Biochemist: The target is an antibiotic biosynthesis monooxygenase from Rhodococcus: MKYIRLNGRMTFEPKHFEEVAKICHINAEDARQHPGLLEYSFWANAAKDTIYIHEHYADNDALINHLNNMNSGAVTRLLELVTLGTMECAAEDCPETRAALEAFGSPVNYYTPLARR

The starting binder is a nanobody: EVQLVESGGGLVQPGGSLTLSCAASGFAVSEAIMAWYRQAPGKKRELVAGIYRDGSTGYMDSVKGRFTISRDNAKNSVYLQMNSLRAEDTAVYYCATFEMNFGGPDGRARLEILWGQGTLVTVSS

Folding the sequences together gives this model.
């Protein structure tokens, strides 16, 4: 099983925090229906101008399914309010995973296994 | 309209070489993620090689060192050079590109893989 872990952040003006948080709640609730999505969580900083995103997929099929089932309206509105930072992807080397993430359009840094317990 | 037209398939002996070509229209290959997939009889379609927007490449393990993906931006084309061919490389090969579509009719985002018609490669004595 080839787990995929993504960490990212999005930044925005603090005046948009309440609306951004609502969208994060919508996306988190919607994601409960996505098979193989093992973690999908949003974490706010104290200044309420940054949200860290943690995603954990069982495999590439789970990632593809998530990308094929996002709420377009919610994602489109979110992208109007925030700046997406570079995603940090820790996964086994998988060319198809990289192609899928790059199709989404976010910059991605890729890391493969070095050591783990 | 996006089109991908594969060519160059055929019959080749084990250990032989073959070059597949993919002519793209409706978009620039220099601005896209391009890939070759293959589908053997009774098997799922699988990614063989990818070339990314920055020009870097990736390969499935079983073809590393034998296959090379490349693109020619002036001809708007992508190639797969296949060397040291084996019987298990027999498949229909598809040129593909990836696109996120946010305008789907059901209100859902879609990761679309756009395919060509395919070109058959048979590796046999």
């Amino acid at each position: 099983m080839k787990y995929i872990r993504l960490n990212g952040r999005m930044t925005f003006e603090p005046k948009h925090f309440e609306e951004v948080a609502k969208i994060c709640h919508i996306n988190a609730e919607d994601a409960r229906q996505h098979p193989g999505l093992l973690e999908y969580s949003f974490w706010a900083n104290a200044a309420k101008d940054t949200i860290y995103i943690h995603e954990h997929y069982a495999d590439n099929d789970a990632l593809i399914n998530h990308l094929n089932n996002m709420n377009s309206g919610a994602v489109t509105r979110l992208l109007e309010l925030v700046t997406l930072g570079t995603m940090e992807c820790a996964a086994e080397d998988c060319p198809e995973t990289r192609a899928a993430l790059e199709a989404f359009g976010s910059p991605v840094n890729y890391y493969t296994p070095l050591a783990r317990r | 309209e996006v089109q991908l037209v594969e060519s160059g398939g055929g019959l080749v002996q084990p250990g032989g070489s073959l070059t597949l070509s993919c002519a793209a229209s409706g978009f620039a290959v220099s601005e896209a993620i391009m890939a070759w997939y293959r589908q053997a009889p009774g098997k799922k379609r699988e990614l063989v090689a990818g070339i990314y927007r920055d020009g870097s490449t990736g390969y499935m393990d079983s073809v590393k060192g034998r296959f090379t993906i490349s693109r020619d931006n002036a001809k708007n084309s992508v190639y797969l050079q296949m060397n040291s061919l084996r019987a298990e490389d027999t498949a229909v090969y598809y040129c593909a590109t990836f696109e996120m579509n946010f305008g789907g009719p059901d209100g859902r985002a879609r990761l679309e893989i756009l395919w060509g018609q395919g070109t058959l490669v048979t590796v046999s004595s």

Where do they meet?

Structural biologist: Numbering each chain sequentially, the site centers on two largely helical target stretches, Ile64 to Leu79 and Pro95 to Phe104. The binder's CDR3 loop spans both, while CDR1, CDR2 and some framework residues meet the second. All structures and binding changes here are computed, not measured.

Biochemist: Binder Ile33 in CDR1 rests against target Ala99, Glu102 and Ala103. Tyr52 in CDR2 contacts target Arg98, Ala99 and Glu102 and hydrogen-bonds to Pro95's backbone. Does Ile33His/Tyr52Met gain or lose affinity?

Structural biologist: It loses a great deal of predicted affinity. His33 misses target Ala103, Met52 misses Pro95 and Ala99, and binder Tyr37 and Asp54 lose polar bonds. Polar histidine may suit this alanine-rich patch poorly, but neither substitution is tested alone.

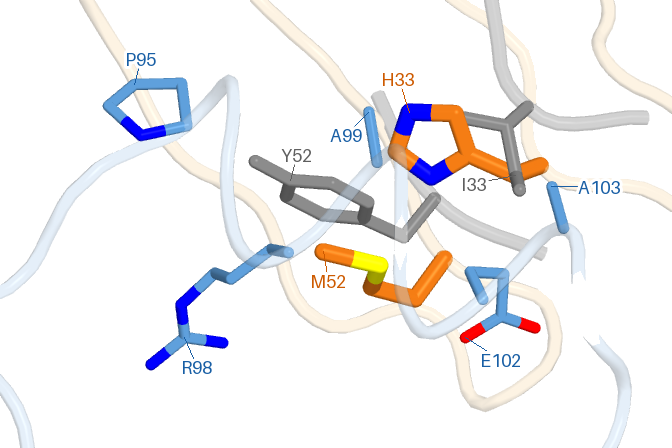
Ile33His/Tyr52Met beside target Pro95, Arg98, Ala99, Glu102 and Ala103, with old side chains gray, new ones orange and target residues blue. These views use one predicted model apiece and draw its polar contacts as dashes; some don't hold up in repeat predictions, and the text doesn't count them.

Biochemist: Binder Tyr59 in CDR2 grazes target Pro95, and Phe98 in CDR3 sits on target Ala99. Does Tyr59Asp/Phe98Trp retain less affinity than the start?

Structural biologist: Yes, it is predicted to retain less. Trp98 spreads across target Ile64, Glu96, Ala99 and Ala100, while binder Tyr37 loses Glu96. The larger ring may crowd its neighbors.

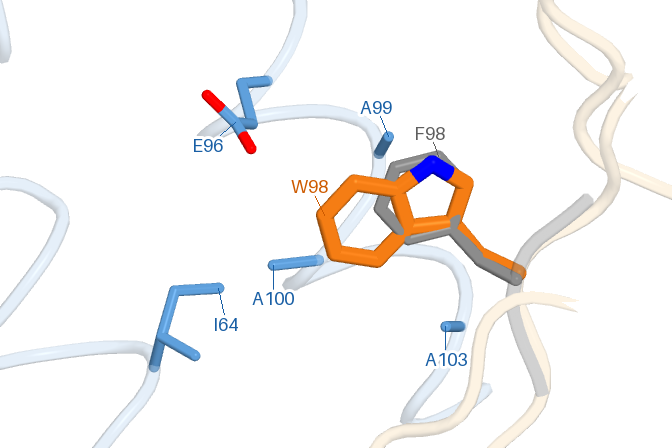
Phe98Trp among target Ile64, Glu96, Ala99 and Ala100.

Biochemist: Should Ile33Val/Glu99Arg go into affinity maturation? It trims the side chain over target Ala99, Glu102 and Ala103, and reverses a CDR3 charge that just reaches Ala103.

Structural biologist: Yes, it boosts predicted binding and becomes the working design. Val33 keeps target Ala99 and Glu102, Arg99 stays peripheral, and binder Arg53 gains a salt bridge to Glu102. A smaller side chain or added positive charge might suit this acidic helix.

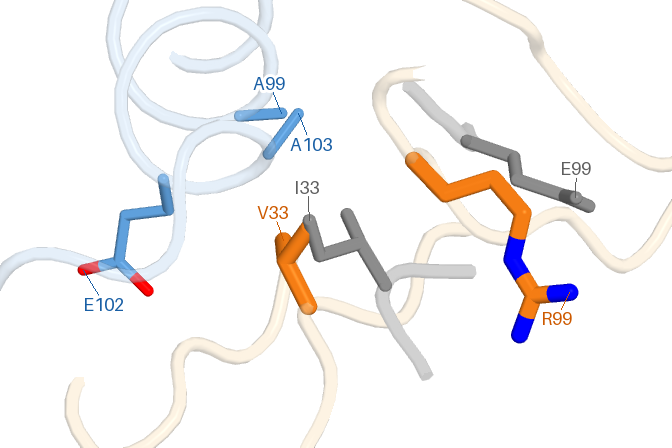
Ile33Val/Glu99Arg near target Ala99, Glu102 and Ala103.

Biochemist: In CDR3, Phe98 covers target Ala99 and Ala100, while Ala109 lies against target Met70 and bonds through its backbone to Met70 and Ser72. Tell me whether Phe98Leu/Ala109Thr gains or loses affinity.

Structural biologist: It gains predicted affinity, so both substitutions carry forward. Leu98 still touches target Ala99. Thr109 adds hydrogen bonds to the target backbone at Leu67 and Met70, and binder Met100 gains a backbone bond to target Ala103. Threonine's hydroxyl plausibly anchors the loop, though leucine may contribute.

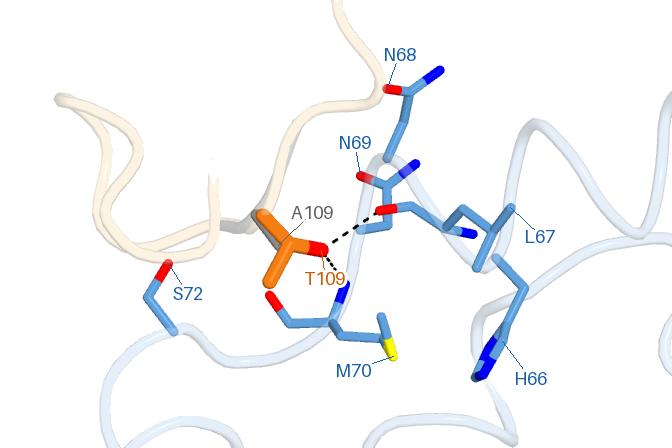
Ala109Thr beside target Leu67, Met70 and Ser72.

Biochemist: Also in CDR3, Met100 nestles against target Leu67, Ala103 and Phe104, and Gly107 bonds to target Ser72. Does Met100Phe/Gly107Tyr retain less affinity than the working design?

Structural biologist: Yes, computed affinity drops. Phe100 reaches target Met70 but loses Ala103, backbone bond included. Tyr107 keeps only part of the Ser72 bonding, and binder Phe102 leaves target Phe104. Either ring could distort a closely fitted loop.

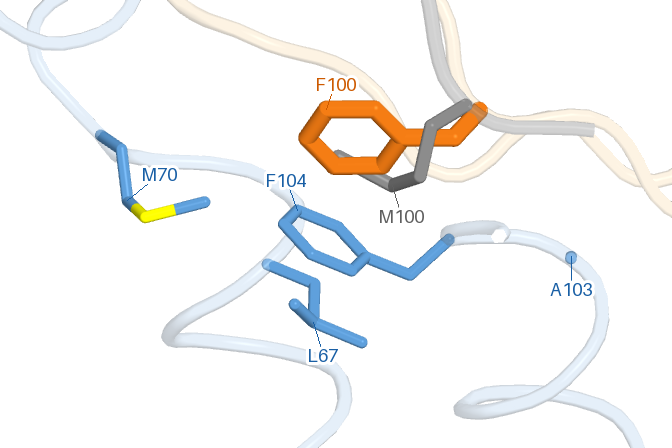
Met100Phe among target Leu67, Met70, Ala103 and Phe104.

Biochemist: Binder Val33 touches target Ala99 and Glu102, and Thr109's hydroxyl holds target Leu67 and Met70. Should the reversion Val33Ile/Thr109Ala go in?

Structural biologist: No, it seems to undermine modelled binding. Ile33 touches the same residues, but the hydroxyl bonds vanish and binder Met100 no longer packs against target Ala103. That fits a useful role for threonine without isolating it.

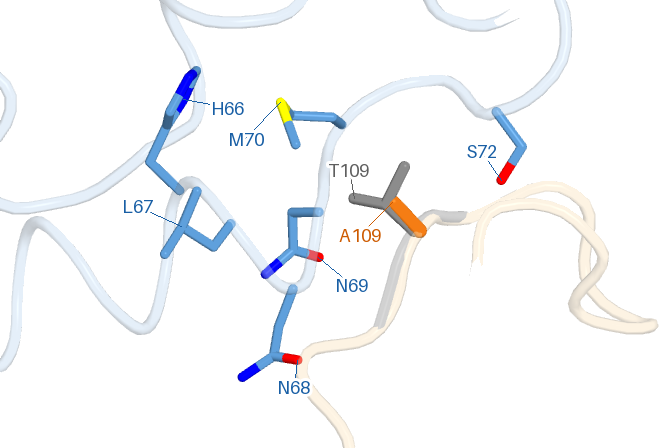
Thr109Ala beside target Leu67, Met70 and Ser72.

Biochemist: Met100Leu/Thr109Ala removes that hydroxyl and changes the side chain on target Leu67, Ala103 and Phe104. Does affinity rise or fall?

Structural biologist: It falls in the prediction. Leu100 keeps its backbone bond to target Ala103 but loses the packing there, and binder Leu111 leaves target Ala100. Branched leucine may fit less well, or the missing hydroxyl bonds may explain everything.

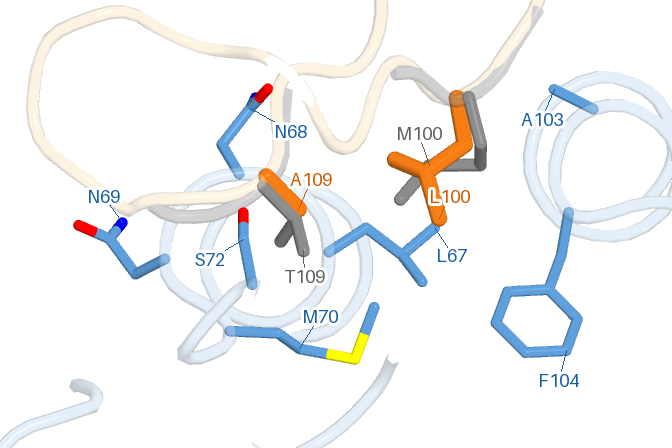
Met100Leu/Thr109Ala with target Leu67, Met70, Ala103 and Phe104.

Biochemist: Binder Tyr52 still spans target Pro95, Arg98, Ala99 and Glu102, while Gly104 in CDR3 skims target Ser72. Does Tyr52Asp/Gly104Ala retain less affinity?

Structural biologist: No, predicted affinity is about the same, and the working design stands. Yet Asp52 puts a negative charge beside target Glu102, and binder Asp54 and Ser56 lose their bonds to target Arg98. The contacts don't explain this tolerance.

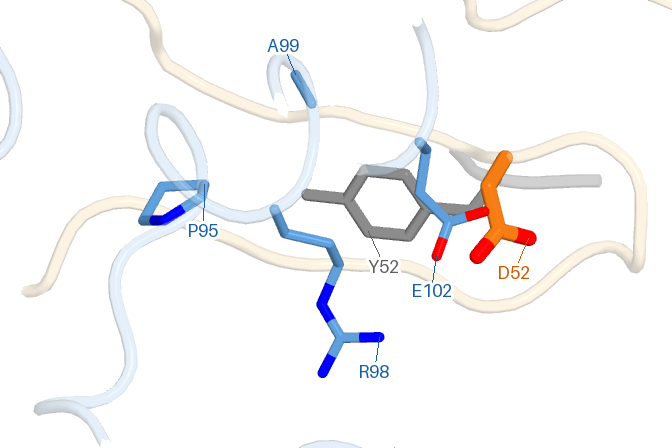
Tyr52Asp near target Pro95, Arg98, Ala99 and Glu102.

Biochemist: Arg108 in CDR3 forms a salt bridge with target Asp30 and hydrogen-bonds to Asn69 and Ser72. Should Gly104Ser/Arg108Lys, which also changes that glycine near Ser72, go in?

Structural biologist: It's optional; predicted binding seems unaffected, and the pair is left out. Ser104 makes no lasting contact, and Lys108 merely leans on target Asn69, so the salt bridge looks dispensable.

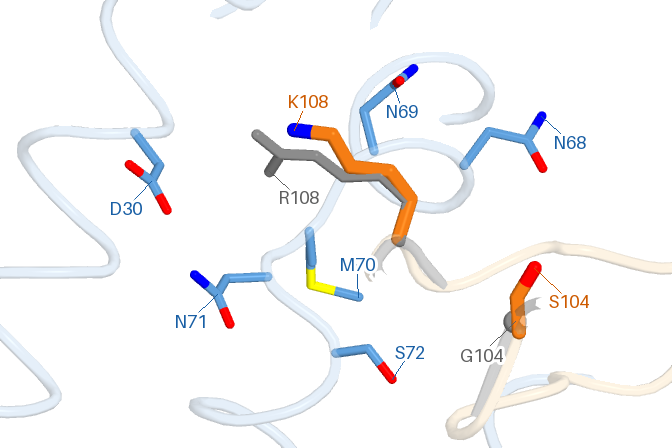
Gly104Ser/Arg108Lys near target Asp30, Asn69 and Ser72.

Biochemist: Gly103Asn/Arg108Lys replaces the same arginine along with another CDR3 glycine that brushes target Ser72. Does it gain or lose affinity?

Structural biologist: It gains computed affinity and becomes the working design. Asn103 lightly touches target Ser72 and Thr76, while Lys108 rests on target Asn69 and keeps its backbone bond to Ser72. Comparison with the previous round points toward asparagine, perhaps steadying the loop, but the contacts offer little explanation.

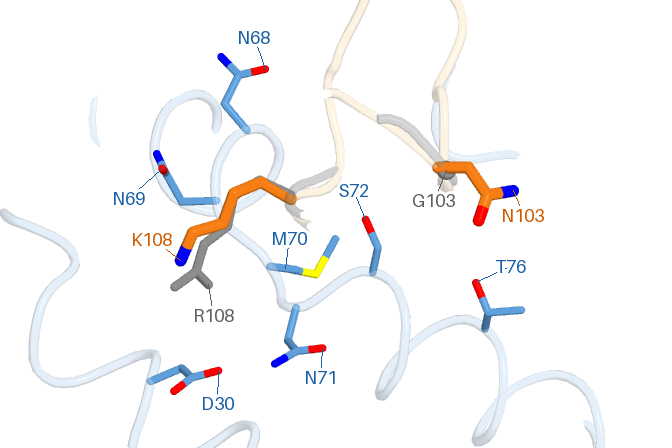
Gly103Asn/Arg108Lys near target Asp30, Asn69, Ser72 and Thr76.

Biochemist: Arg53 in CDR2 bonds to target Glu102's backbone, and binder Arg99 grazes target Ala103. Does Arg53Gln/Arg99Tyr retain less affinity?

Structural biologist: No, it is expected to retain about the same, and isn't carried forward. Gln53 loses the bond, Tyr99 stays peripheral, and binder Val33 picks up target Ala103. Neither positive charge appears essential.

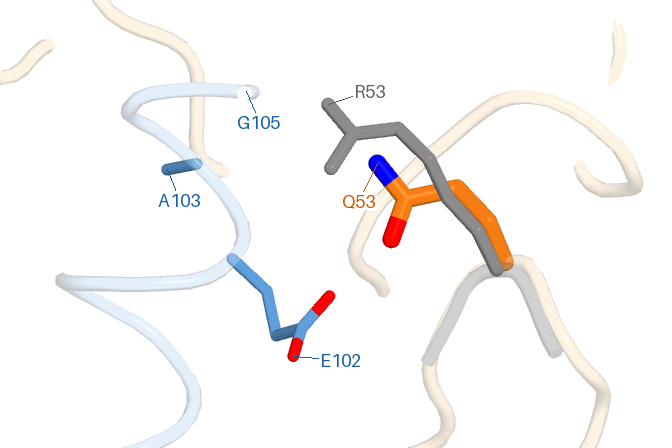
Arg53Gln beside target Glu102, Ala103 and Gly105.

Biochemist: Binder Leu98 sits on target Ala99, while Arg110 in CDR3 just reaches target Leu67 and Asn68. Is Leu98Asp/Arg110Lys worth including?

Structural biologist: No, it is predicted to weaken binding. Lys110 remains marginal, and Asp98 only skims target Ala99, Ala100 and Ala103, although binder Arg53 gains a salt bridge to target Glu102. A carboxylate probably gets little return for shedding water beside those methyl groups.

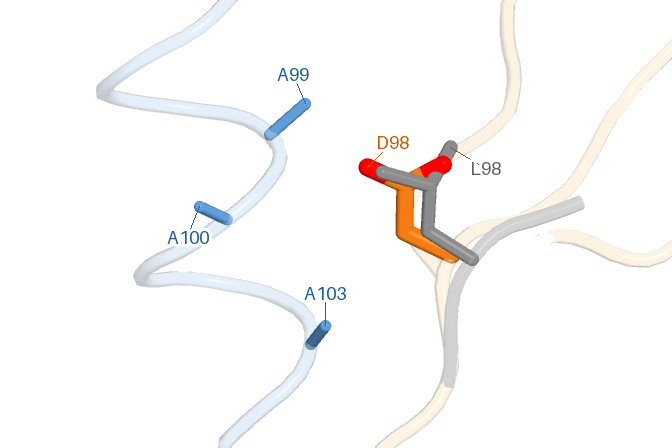
Leu98Asp facing target Ala99, Ala100 and Ala103.

Biochemist: Gly58 and Tyr59 in CDR2 both brush target Pro95. Tell me which way Gly58Ile/Tyr59Lys moves affinity.

Structural biologist: Predicted affinity goes down. Ile58 settles against target Pro95, but framework Leu47 loses that contact, and Lys59 has no steady partner. Binder Met100 also loses its backbone bond to target Ala103. The added bulk may shift how the nanobody sits.

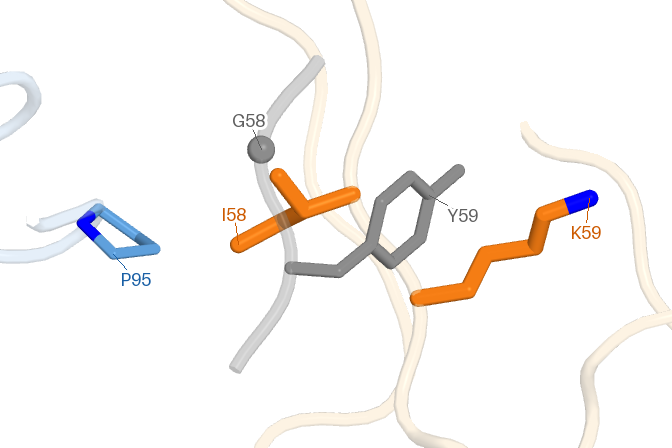
Gly58Ile/Tyr59Lys beside target Pro95.

Biochemist: Leu98Asp/Thr109Ala changes the leucine on target Ala99 and the threonine bonded to target Leu67 and Met70. Does it retain less affinity?

Structural biologist: Yes, less in the prediction. Asp98 again hardly engages the target's alanines, and Ala109 cannot make the hydroxyl bonds. Both losses plausibly matter.

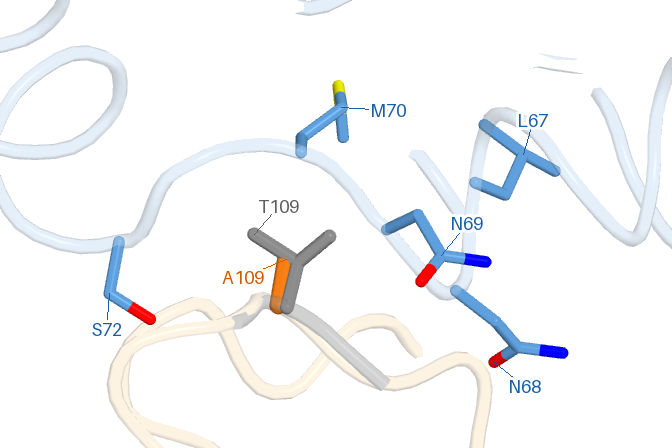
Thr109Ala near target Leu67, Met70 and Ser72.

Biochemist: Should Met100Phe/Thr109Ala go in? It replaces that threonine and the methionine against target Leu67, Ala103 and Phe104.

Structural biologist: No, modelled binding suffers. Phe100 keeps target Leu67 and Phe104 but again loses Ala103, and the hydroxyl bonds disappear. A rigid ring may follow this surface less well than flexible methionine, though its effect isn't isolated.

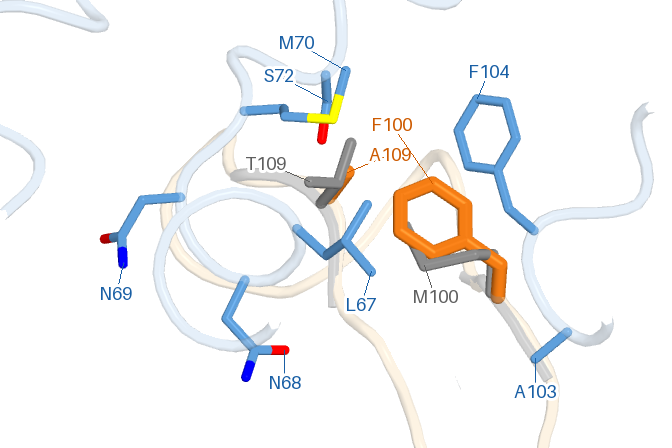
Met100Phe/Thr109Ala with target Leu67, Met70, Ala103 and Phe104.

Biochemist: Which design comes out best overall?

Structural biologist: Ile33Val/Phe98Leu/Glu99Arg/Gly103Asn/Arg108Lys/Ala109Thr, with a confidently modelled interface and far better predicted binding than the start. Its sequence is: EVQLVESGGGLVQPGGSLTLSCAASGFAVSEAVMAWYRQAPGKKRELVAGIYRDGSTGYMDSVKGRFTISRDNAKNSVYLQMNSLRAEDTAVYYCATLRMNFNGPDGKTRLEILWGQGTLVTVSS

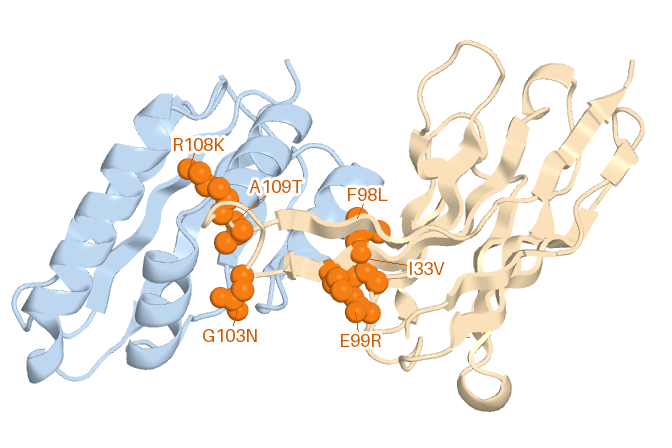
The final complex, with the target pale blue, the binder pale orange and side chains that differ from the start as orange spheres.

Biochemist: So what does this target want from a binder?

Structural biologist: The predictions favor a CDR3 that combines hydrophobic packing with hydrogen bonds to the target's backbone. Binder Met100 covers target Leu67, Ala103 and Phe104. Binder Phe102 covers target Val75, Leu79 and Phe104, and binder Leu111 covers target Ile64, Leu67 and Ala100, though neither is varied. The binder's backbone at 107 to 109 holds target Ser72, and Thr109's small hydroxyl side chain reaches target Leu67 and Met70.

Against target Ala99, they favor modest nonpolar side chains such as the binder's Val33 and Leu98. Binder Asn103 accompanies a gain, while positions 53, 99, 104 and 108 look tolerant, and 52 gives mixed results.

They disfavor designs with histidine at binder position 33, added bulk at 58, tryptophan or aspartate at 98, leucine or phenylalanine at 100, or alanine in place of Thr109. Because every substitution comes paired, the recurring patterns at 98, 100 and 109 are the firmest guides.